# Nanobody substitutions against a polymer-forming cytoskeletal protein

The target, a polymer-forming cytoskeletal protein: MGKRTDFSKFDKIETVLQPGTVLDGTLKFKKPLKIRGNFSGEIDSEAVLYVDEGAEIKADINARIVIISGRVTGNVTASERIEILSGGKVRGDLIASKVRIADEVEFSGQCRMIKDPETLDIFSAGVDKLKEIARSI

The starting nanobody, numbered sequentially along its chain: QVQLVESGGGLVQAGGSLRLSCAASGFTRRPSLEAWYRQAPGKEREWVAAIFLGGGEIKYADSVKGRFTISRDNAKNTVYLQMNSLKPEDTAVYYCYVNSRGSYWGQGTQVTVSA

This is the structural model for those sequences.
């Protein structure tokens, strides 16, 4: 009796780039992906990207949802949502329909919601100014 | 040197159509976002439509959904806004926006829709 391999269980597998991994290139994916290592280049997806604590990303990131606990240098564009969780460190511009930034985040750049670019510019400038003042103390 | 040049604006009667073009040059990296915004006299600039290059997703503001279509021609590096069933409230200066490791705006093209 042969048992059919259930490839559907891989639909829930969260592909993980482990700590110590160093990759450079273009990463494309359609399922949720988590990065715990180092990546540079470009990230292009319609799925969810998790940037875990300890990860270092030097890339332009394009996804549907981006959730950041690690370090990102580059622009982050999400068609739906960006969340920077506590401990997250981002240098670059954020563009999304919604942006949420937790306490204890280091963020340097402009934050734009696509539905209201002028409001995002004002908000981002205020946040950048406050963080700049805090660093100078 | 990065340039965005809009064209295709003009005067059209209500119910008519216009096609806006935004020719991009000088970019060294693939854009992450290409979009159209508009600003009517005395109002704030508002989003109209966008192409997200991650996955190729396209989104529209509710006020234009079903009437406007955003598209791009990769060979010409040009973004289009096809505007059908135009209404007087669509009257505005239309701006092309591109994000490619930075925000870039065109200088705008006037669209006037008469009753």
């Amino acid at each position: 009796m042969g048992k059919r391999t259930d490839f559907s269980k891989f639909d829930k597998i969260e592909t993980v780039l482990q700590p110590g991994t160093v990759l450079d290139g273009t990463l494309k994916f359609k399922k949720p992906l988590k990065i715990r290592g180092n990546f540079s280049g470009e990230i292009d997806s319609e799925a969810v990207l998790y940037v875990d604590e300890g990860a270092e990303i030097k890339a332009d990131i394009n996804a549907r949802i981006v959730i950041i606990s690690g370090r990102v240098t580059g622009n982050v564009t999400a068609s739906e949502r960006i969340e920077i969780l506590s401990g997250g460190k981002v240098r670059g511009d954020l563009i999304a329909s919604k942006v949420r930034i937790a306490d204890e985040v280091e963020f340097s750049g402009q934050c734009r919601m696509i539905k209201d670019p002028e409001t995002l510019d004002i908000f981002s400038a205020g946040v950048d100014k406050l963080k700049e003042i805090a660093r100078s103390i | 040197q990065v340039q965005l040049v809009e064209s295709g604006g003009g005067l059209v009667q209500a119910g008519g159509s216009l096609r806006l073009s935004c020719a991009a040059s000088g970019f060294t990296r693939r854009p992450s976002l290409e979009a159209w915004y508009r600003q009517a006299p005395g109002k704030e600039r508002e989003w109209v439509a966008a192409i997200f290059l991650g996955g190729g997703e396209i989104k529209y503001a509710d006020s234009v959904k079903g009437r406007f279509t955003i598209s791009r021609d990769n060979a010409k590096n040009t973004v289009y806004l096809q505007m059908n069933s135009l209404k007087p409230e669509d009257t505005a200066v239309y701006y092309c926006y591109v994000n490619s490791r930075g925000s870039y705006w065109g200088q705008g093209t006037q669209v006037t829709v008469s009753a």

All structures and binding effects described here came from computational prediction, not from laboratory experiments.

1. With G54V, in CDR2, predicted binding fell relative to the starting design, the initial reference. Gly54 had only grazed the target's Asp44, Ser45 and Asn62, and valine could not be placed reliably. The loop may have needed glycine's small size or flexibility here, and Gly54 stayed.

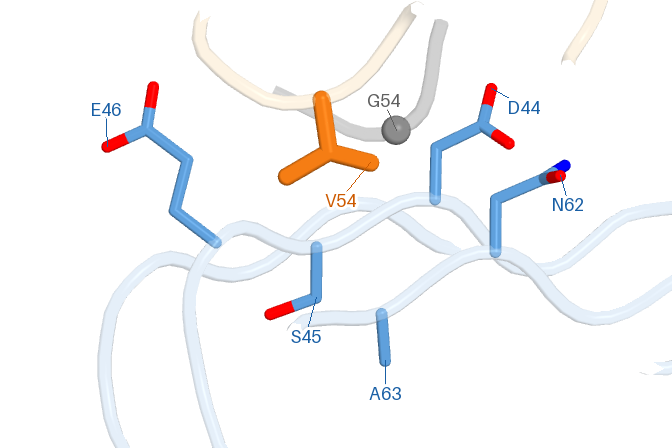
G54V near the target's Asp44, Ser45 and Asn62, with the old side chain gray, the new one orange and target residues blue. Here and below, any dashes link polar atoms that lie close in one sampled model; only those that persist from model to model count as bonds in the text.

2. The N99Y variant, altered in CDR3, proved far superior to the reference in modelled binding. Asn99 had simply rested on the target's Ile95. Tyrosine kept that contact, added packing against Asn75 and Arg112, and hydrogen-bonded to Asn75 and Asp93. A broad ring with a polar tip probably suited this mix of hydrophobic and polar surface. This design became the reference.

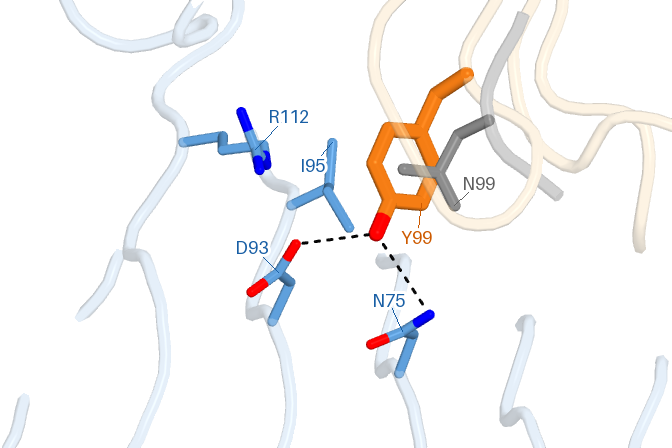
N99Y with the target's Asn75, Asp93, Ile95 and Arg112.

3. Introducing S103Y into CDR3 gave the target a looser predicted partner. Ser103 had hydrogen-bonded to the target's Arg112 and the backbone of Leu120. Tyrosine instead bonded to Asp93 and packed on Ile95 and Arg112, while the binder's Lys59 lost its bond to the target's Ser79 backbone. The new contacts apparently did not repay those losses, so serine remained.

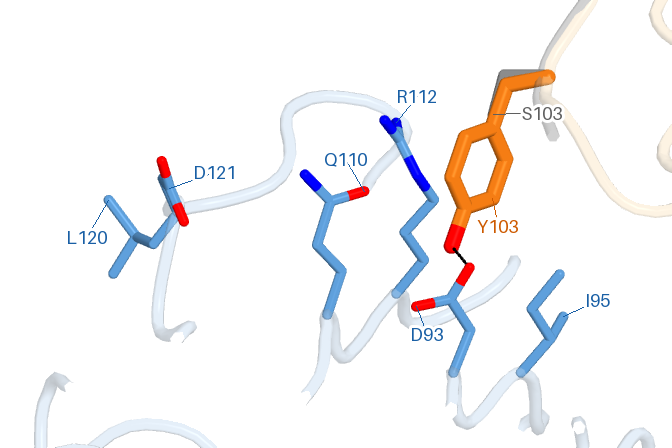
S103Y among the target's Asp93, Ile95, Arg112 and Leu120.

4. K59N, in CDR2, roughly matched the reference in computed binding. Lys59 had packed against the target's loop residue Ser79 and hydrogen-bonded to its backbone. Asparagine kept the bond without the packing, suggesting that lysine's length and charge mattered little. The substitution was not carried forward.

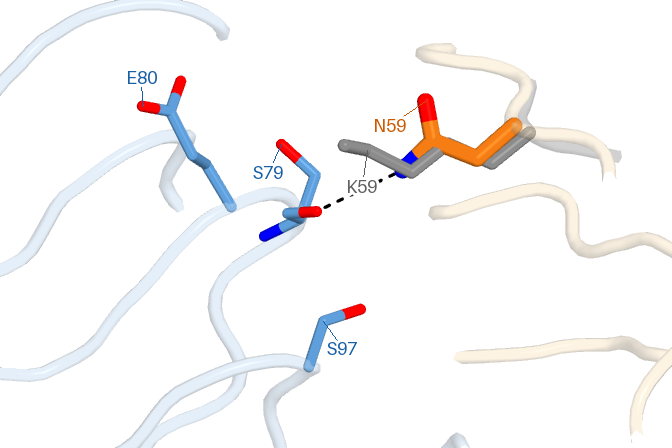
K59N beside the target's Ser79, Glu80 and Ser97.

5. Next came Y99R, which hurt predicted binding badly. Arginine packed on the target's Asp93 and Ile95 and formed a salt bridge with Asp93, but gave up tyrosine's contacts with Asn75 and Arg112. Elsewhere, the binder's Leu33 gained packing on Ile95, while its Arg101 lost a salt bridge to the target's Asp60. A charge pair seemed a poor replacement for the ring's broad fit, and Tyr99 stayed.

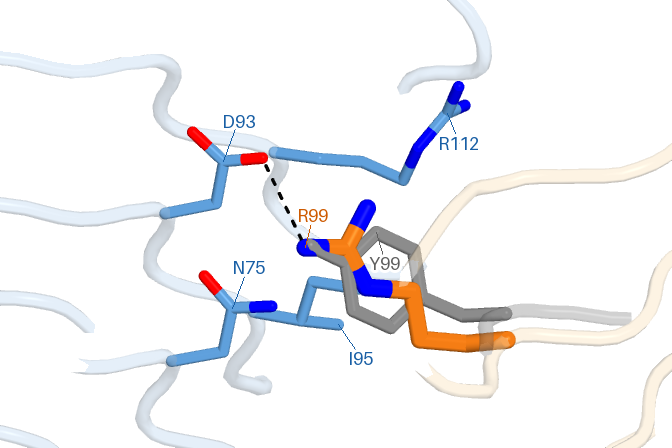
Y99R with the target's Asn75, Asp93, Ile95 and Arg112.

6. F52Y, in CDR2, appeared strongly detrimental to modelled binding. Phe52 had lain across the target's Thr77, Ala78, Ser79 and Ile114. Tyrosine kept Ser79 and Ile114 and hydrogen-bonded to the Ser97 backbone, but the binder shifted. Its Leu53 gained packing on the target's Asn62, while its Lys59 lost the Ser79 backbone bond and its Tyr99 the Asn75 packing. The added hydroxyl probably disturbed a close fit, and phenylalanine was retained.

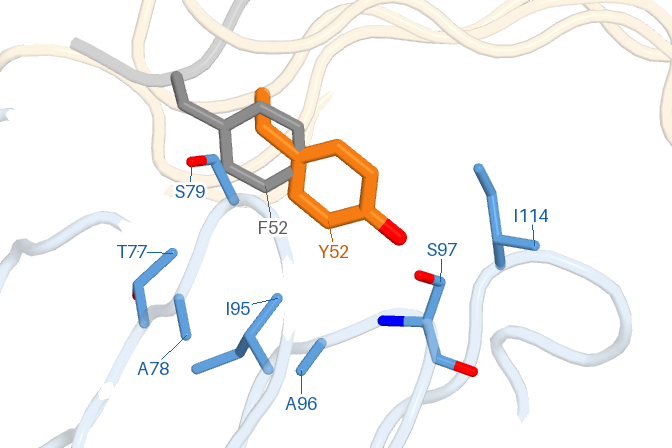
F52Y near the target's Thr77, Ala78, Ser79, Ser97 and Ile114.

7. Per the model, binding moved downward after S103W. Tryptophan spread over the target's Asp93, Ile95, Gln110 and Arg112 but made neither of serine's hydrogen bonds. As with tyrosine at this position, added packing seemed to be worth less than the polar contacts it replaced. The reference stood.

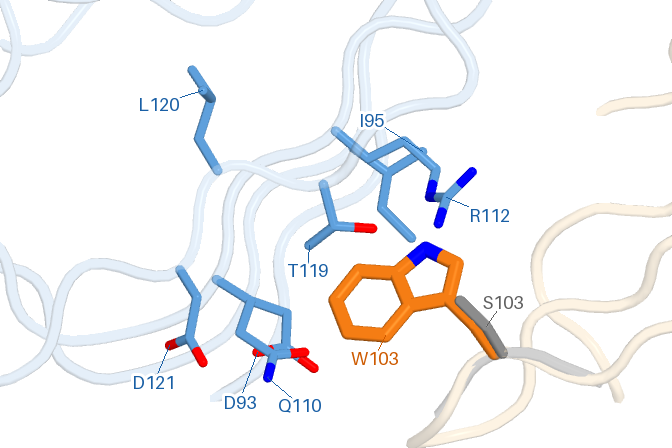
S103W among the target's Asp93, Ile95, Gln110, Arg112 and Leu120.

8. Set against the reference, the CDR2 variant G55Y was far inferior in predicted binding. Gly55 had only brushed the target's Ser45 and Glu46. Tyrosine packed on these and on Asp44, while the binder's Glu57 lost its packing on the target's Ser79. A large ring may have sat poorly against this acidic stretch, and it was not kept.

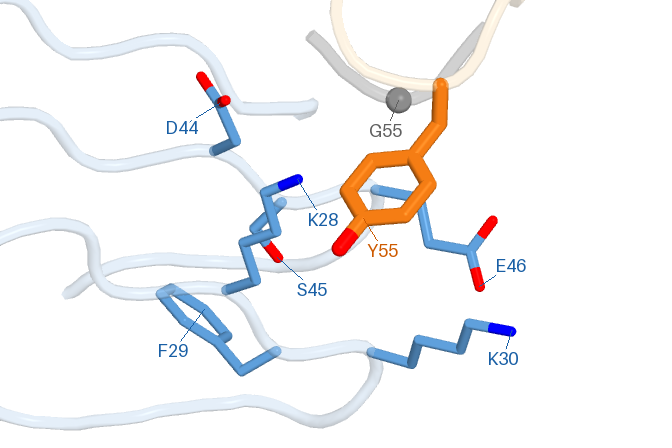
G55Y beside the target's Asp44, Ser45 and Glu46.

9. With Y99D built in, the nanobody was expected to be a looser partner. Aspartate still touched the target's Ile95 and formed a salt bridge with Arg112, but lacked tyrosine's hydrogen bonds to Asn75 and Asp93. Each charge had now found a partner from this position without matching tyrosine, which suggested that shape and hydrogen bonding counted for more. Tyr99 remained.

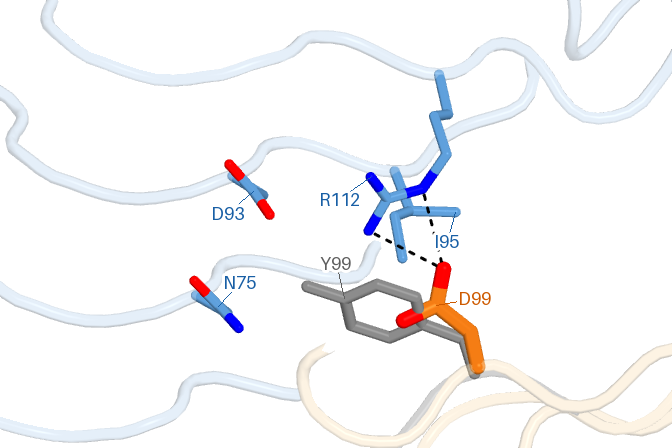
Y99D with the target's Asn75, Asp93, Ile95 and Arg112.

10. F52L underperformed the reference by a wide margin in the predictions. Whereas phenylalanine had covered the target's Thr77, Ala78, Ser79 and Ile114, leucine had no dependable placement, so its contacts could not explain the drop. Hydrophobic character alone was apparently insufficient, and Phe52 stayed.

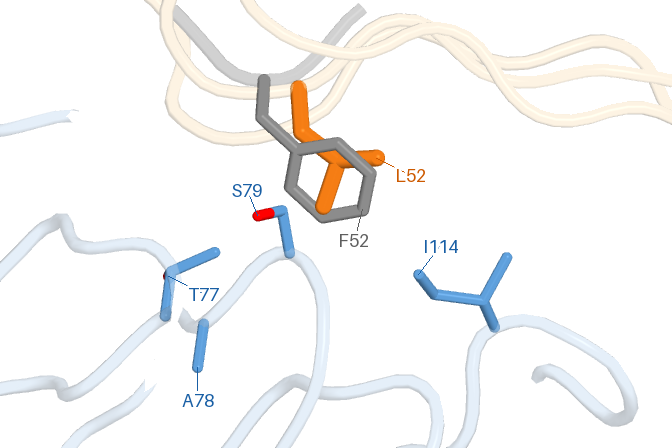
F52L near the target's Thr77, Ala78, Ser79 and Ile114.

11. Then came S103N, which weakened modelled binding. Asparagine made only glancing contact with the target's Gln110 and Arg112, and serine's bonds to Arg112 and the Leu120 backbone disappeared. Since a modest polar side chain lost them just as the aromatics had, serine's short reach probably mattered. The reference was unchanged.

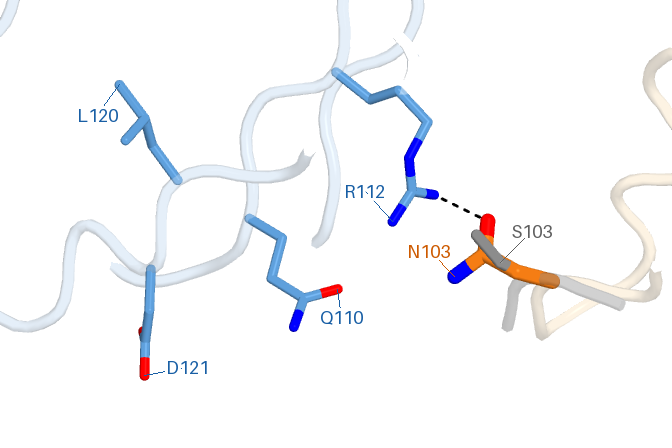
S103N near the target's Gln110, Arg112 and Leu120.

12. F52H appeared highly detrimental to predicted binding. Of phenylalanine's packing partners on the target, histidine retained only Ser79. The binder shifted, and its Arg30 lost a salt bridge with the target's Asp44. Taken with tyrosine and leucine, this suggested that the site needed a flat, nonpolar ring of just phenylalanine's size. Phe52 was kept.

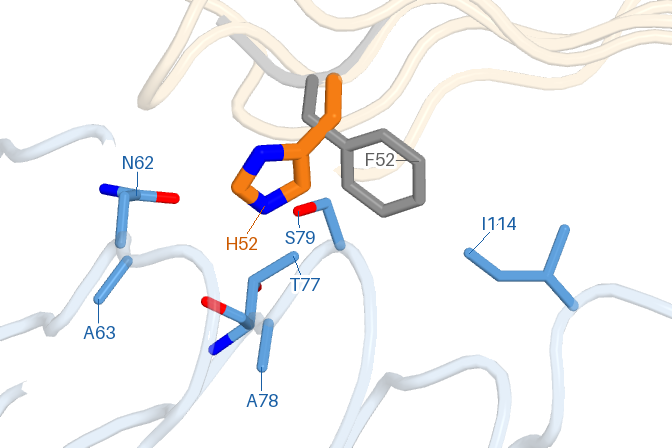
F52H near the target's Thr77, Ala78, Ser79 and Ile114.

13. After S32K, in CDR1, computed binding dropped sharply. Ser32 had packed on and hydrogen-bonded to the target's Thr77. Lysine abandoned that for a salt bridge with Glu42, while the binder's Arg30 and Arg101 lost their bridges to the target's Asp44 and Asp60, respectively. Another long, positive side chain may have crowded the existing charge pairs, and serine stayed.

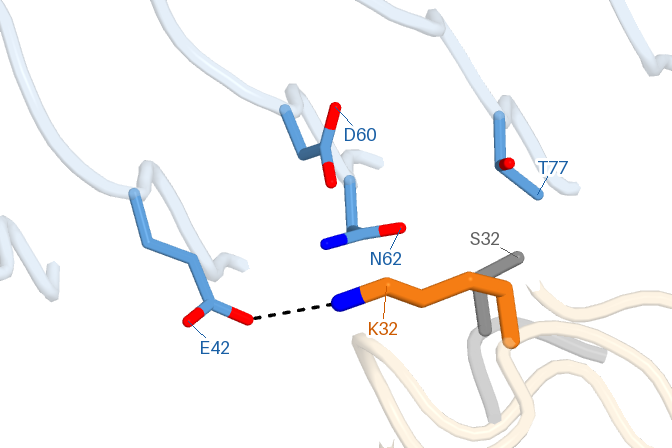
S32K with the target's Glu42, Asp60, Asn62 and Thr77.

14. The Y97L variant, altered at the base of CDR3, was far inferior to the reference in modelled binding. Tyr97 had packed on the target's Leu120, whereas leucine made no consistent contact. The binder's Tyr99 gained packing on the target's Asp93, evidently without making up the difference. Leucine was probably too short to stand in for the ring, and Tyr97 remained.

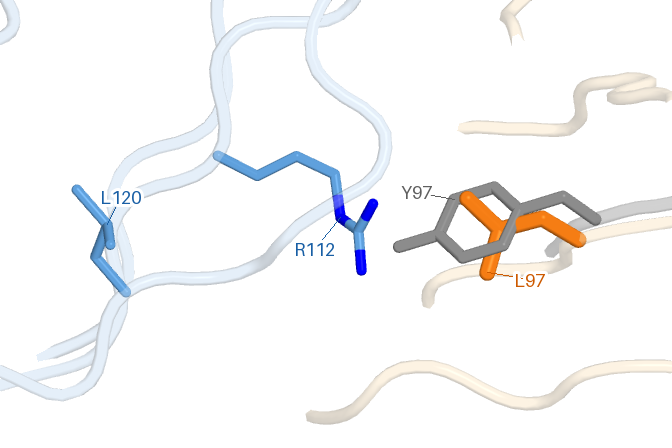
Y97L near the target's Arg112 and Leu120.

15. Engineering in G55V made the nanobody a tighter predicted partner. Where glycine had skimmed the target's Ser45 and Glu46, valine packed on the strand residues Asn62 and Ala63. The binder's Tyr99 also gained packing on the target's Asp93. Compact valine seemed to fit a spot that tyrosine, lying against the acidic stretch instead, had not used. This design became the reference.

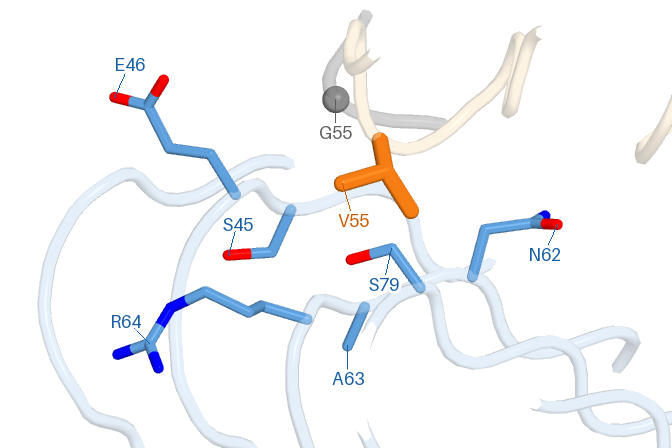
G55V with the target's Ser45, Glu46, Asn62 and Ala63.

16. R30Y, in CDR1, underperformed the new reference in predicted binding. Arg30 had formed a salt bridge with the target's Asp44, while tyrosine found no lasting contact. Losing that charge pair was the likely cost, so arginine was retained.

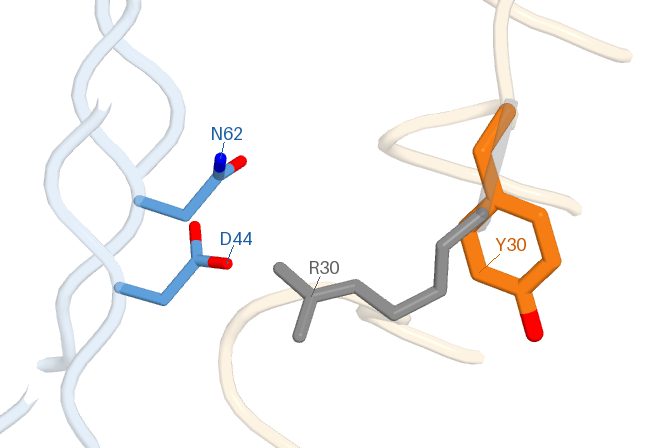
R30Y near the target's Asp44 and Asn62.

The best design carried N99Y and G55V. Its interface was modelled with confidence, and its predicted binding was far better than that of the starting nanobody.

Its sequence: QVQLVESGGGLVQAGGSLRLSCAASGFTRRPSLEAWYRQAPGKEREWVAAIFLGVGEIKYADSVKGRFTISRDNAKNTVYLQMNSLKPEDTAVYYCYVYSRGSYWGQGTQVTVSA

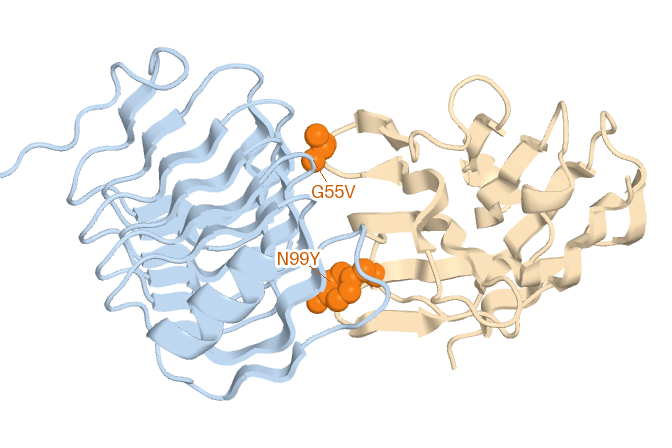
The final complex, with the target pale blue, the binder pale orange and the side chains that differ from the start shown as orange spheres.

For this target, the predictions favored well-fitted aromatic rings alongside a few compact side chains. The binder's Phe52 covered the target's Thr77, Ala78, Ser79 and Ile114, and no tested replacement came close. Tyrosine suited binder position 99, packing on the target's Ile95 and hydrogen-bonding to Asn75 and Asp93. The binder's Tyr97, which engaged the target's Arg112 in the final model, fared far better than leucine. Among the smaller binder residues, the predictions favored valine at 55 against the target's Asn62 and Ala63, serine at 32 against its Thr77, and glycine at 54. Serine was also preferred at 103, although it was no longer among the final model's main contacts.

Around these, the binder's Arg29, Arg30 and Arg101 paired with the target's Glu42, Asp44 and Asp60, respectively. Its framework residues Tyr37 and Trp47 contacted the target's Ile114, and its Glu57 and Lys59 bonded to the target's Ser79. Of these positions only 30 and 59 were varied, with arginine preferred to tyrosine at 30 and asparagine tolerated at 59.

The predictions argued against large aromatics at binder positions 55 and 103, either charge at 99, and lysine at 32. Above all, they disfavored gaining a new salt bridge or extra packing at the expense of contacts already in place.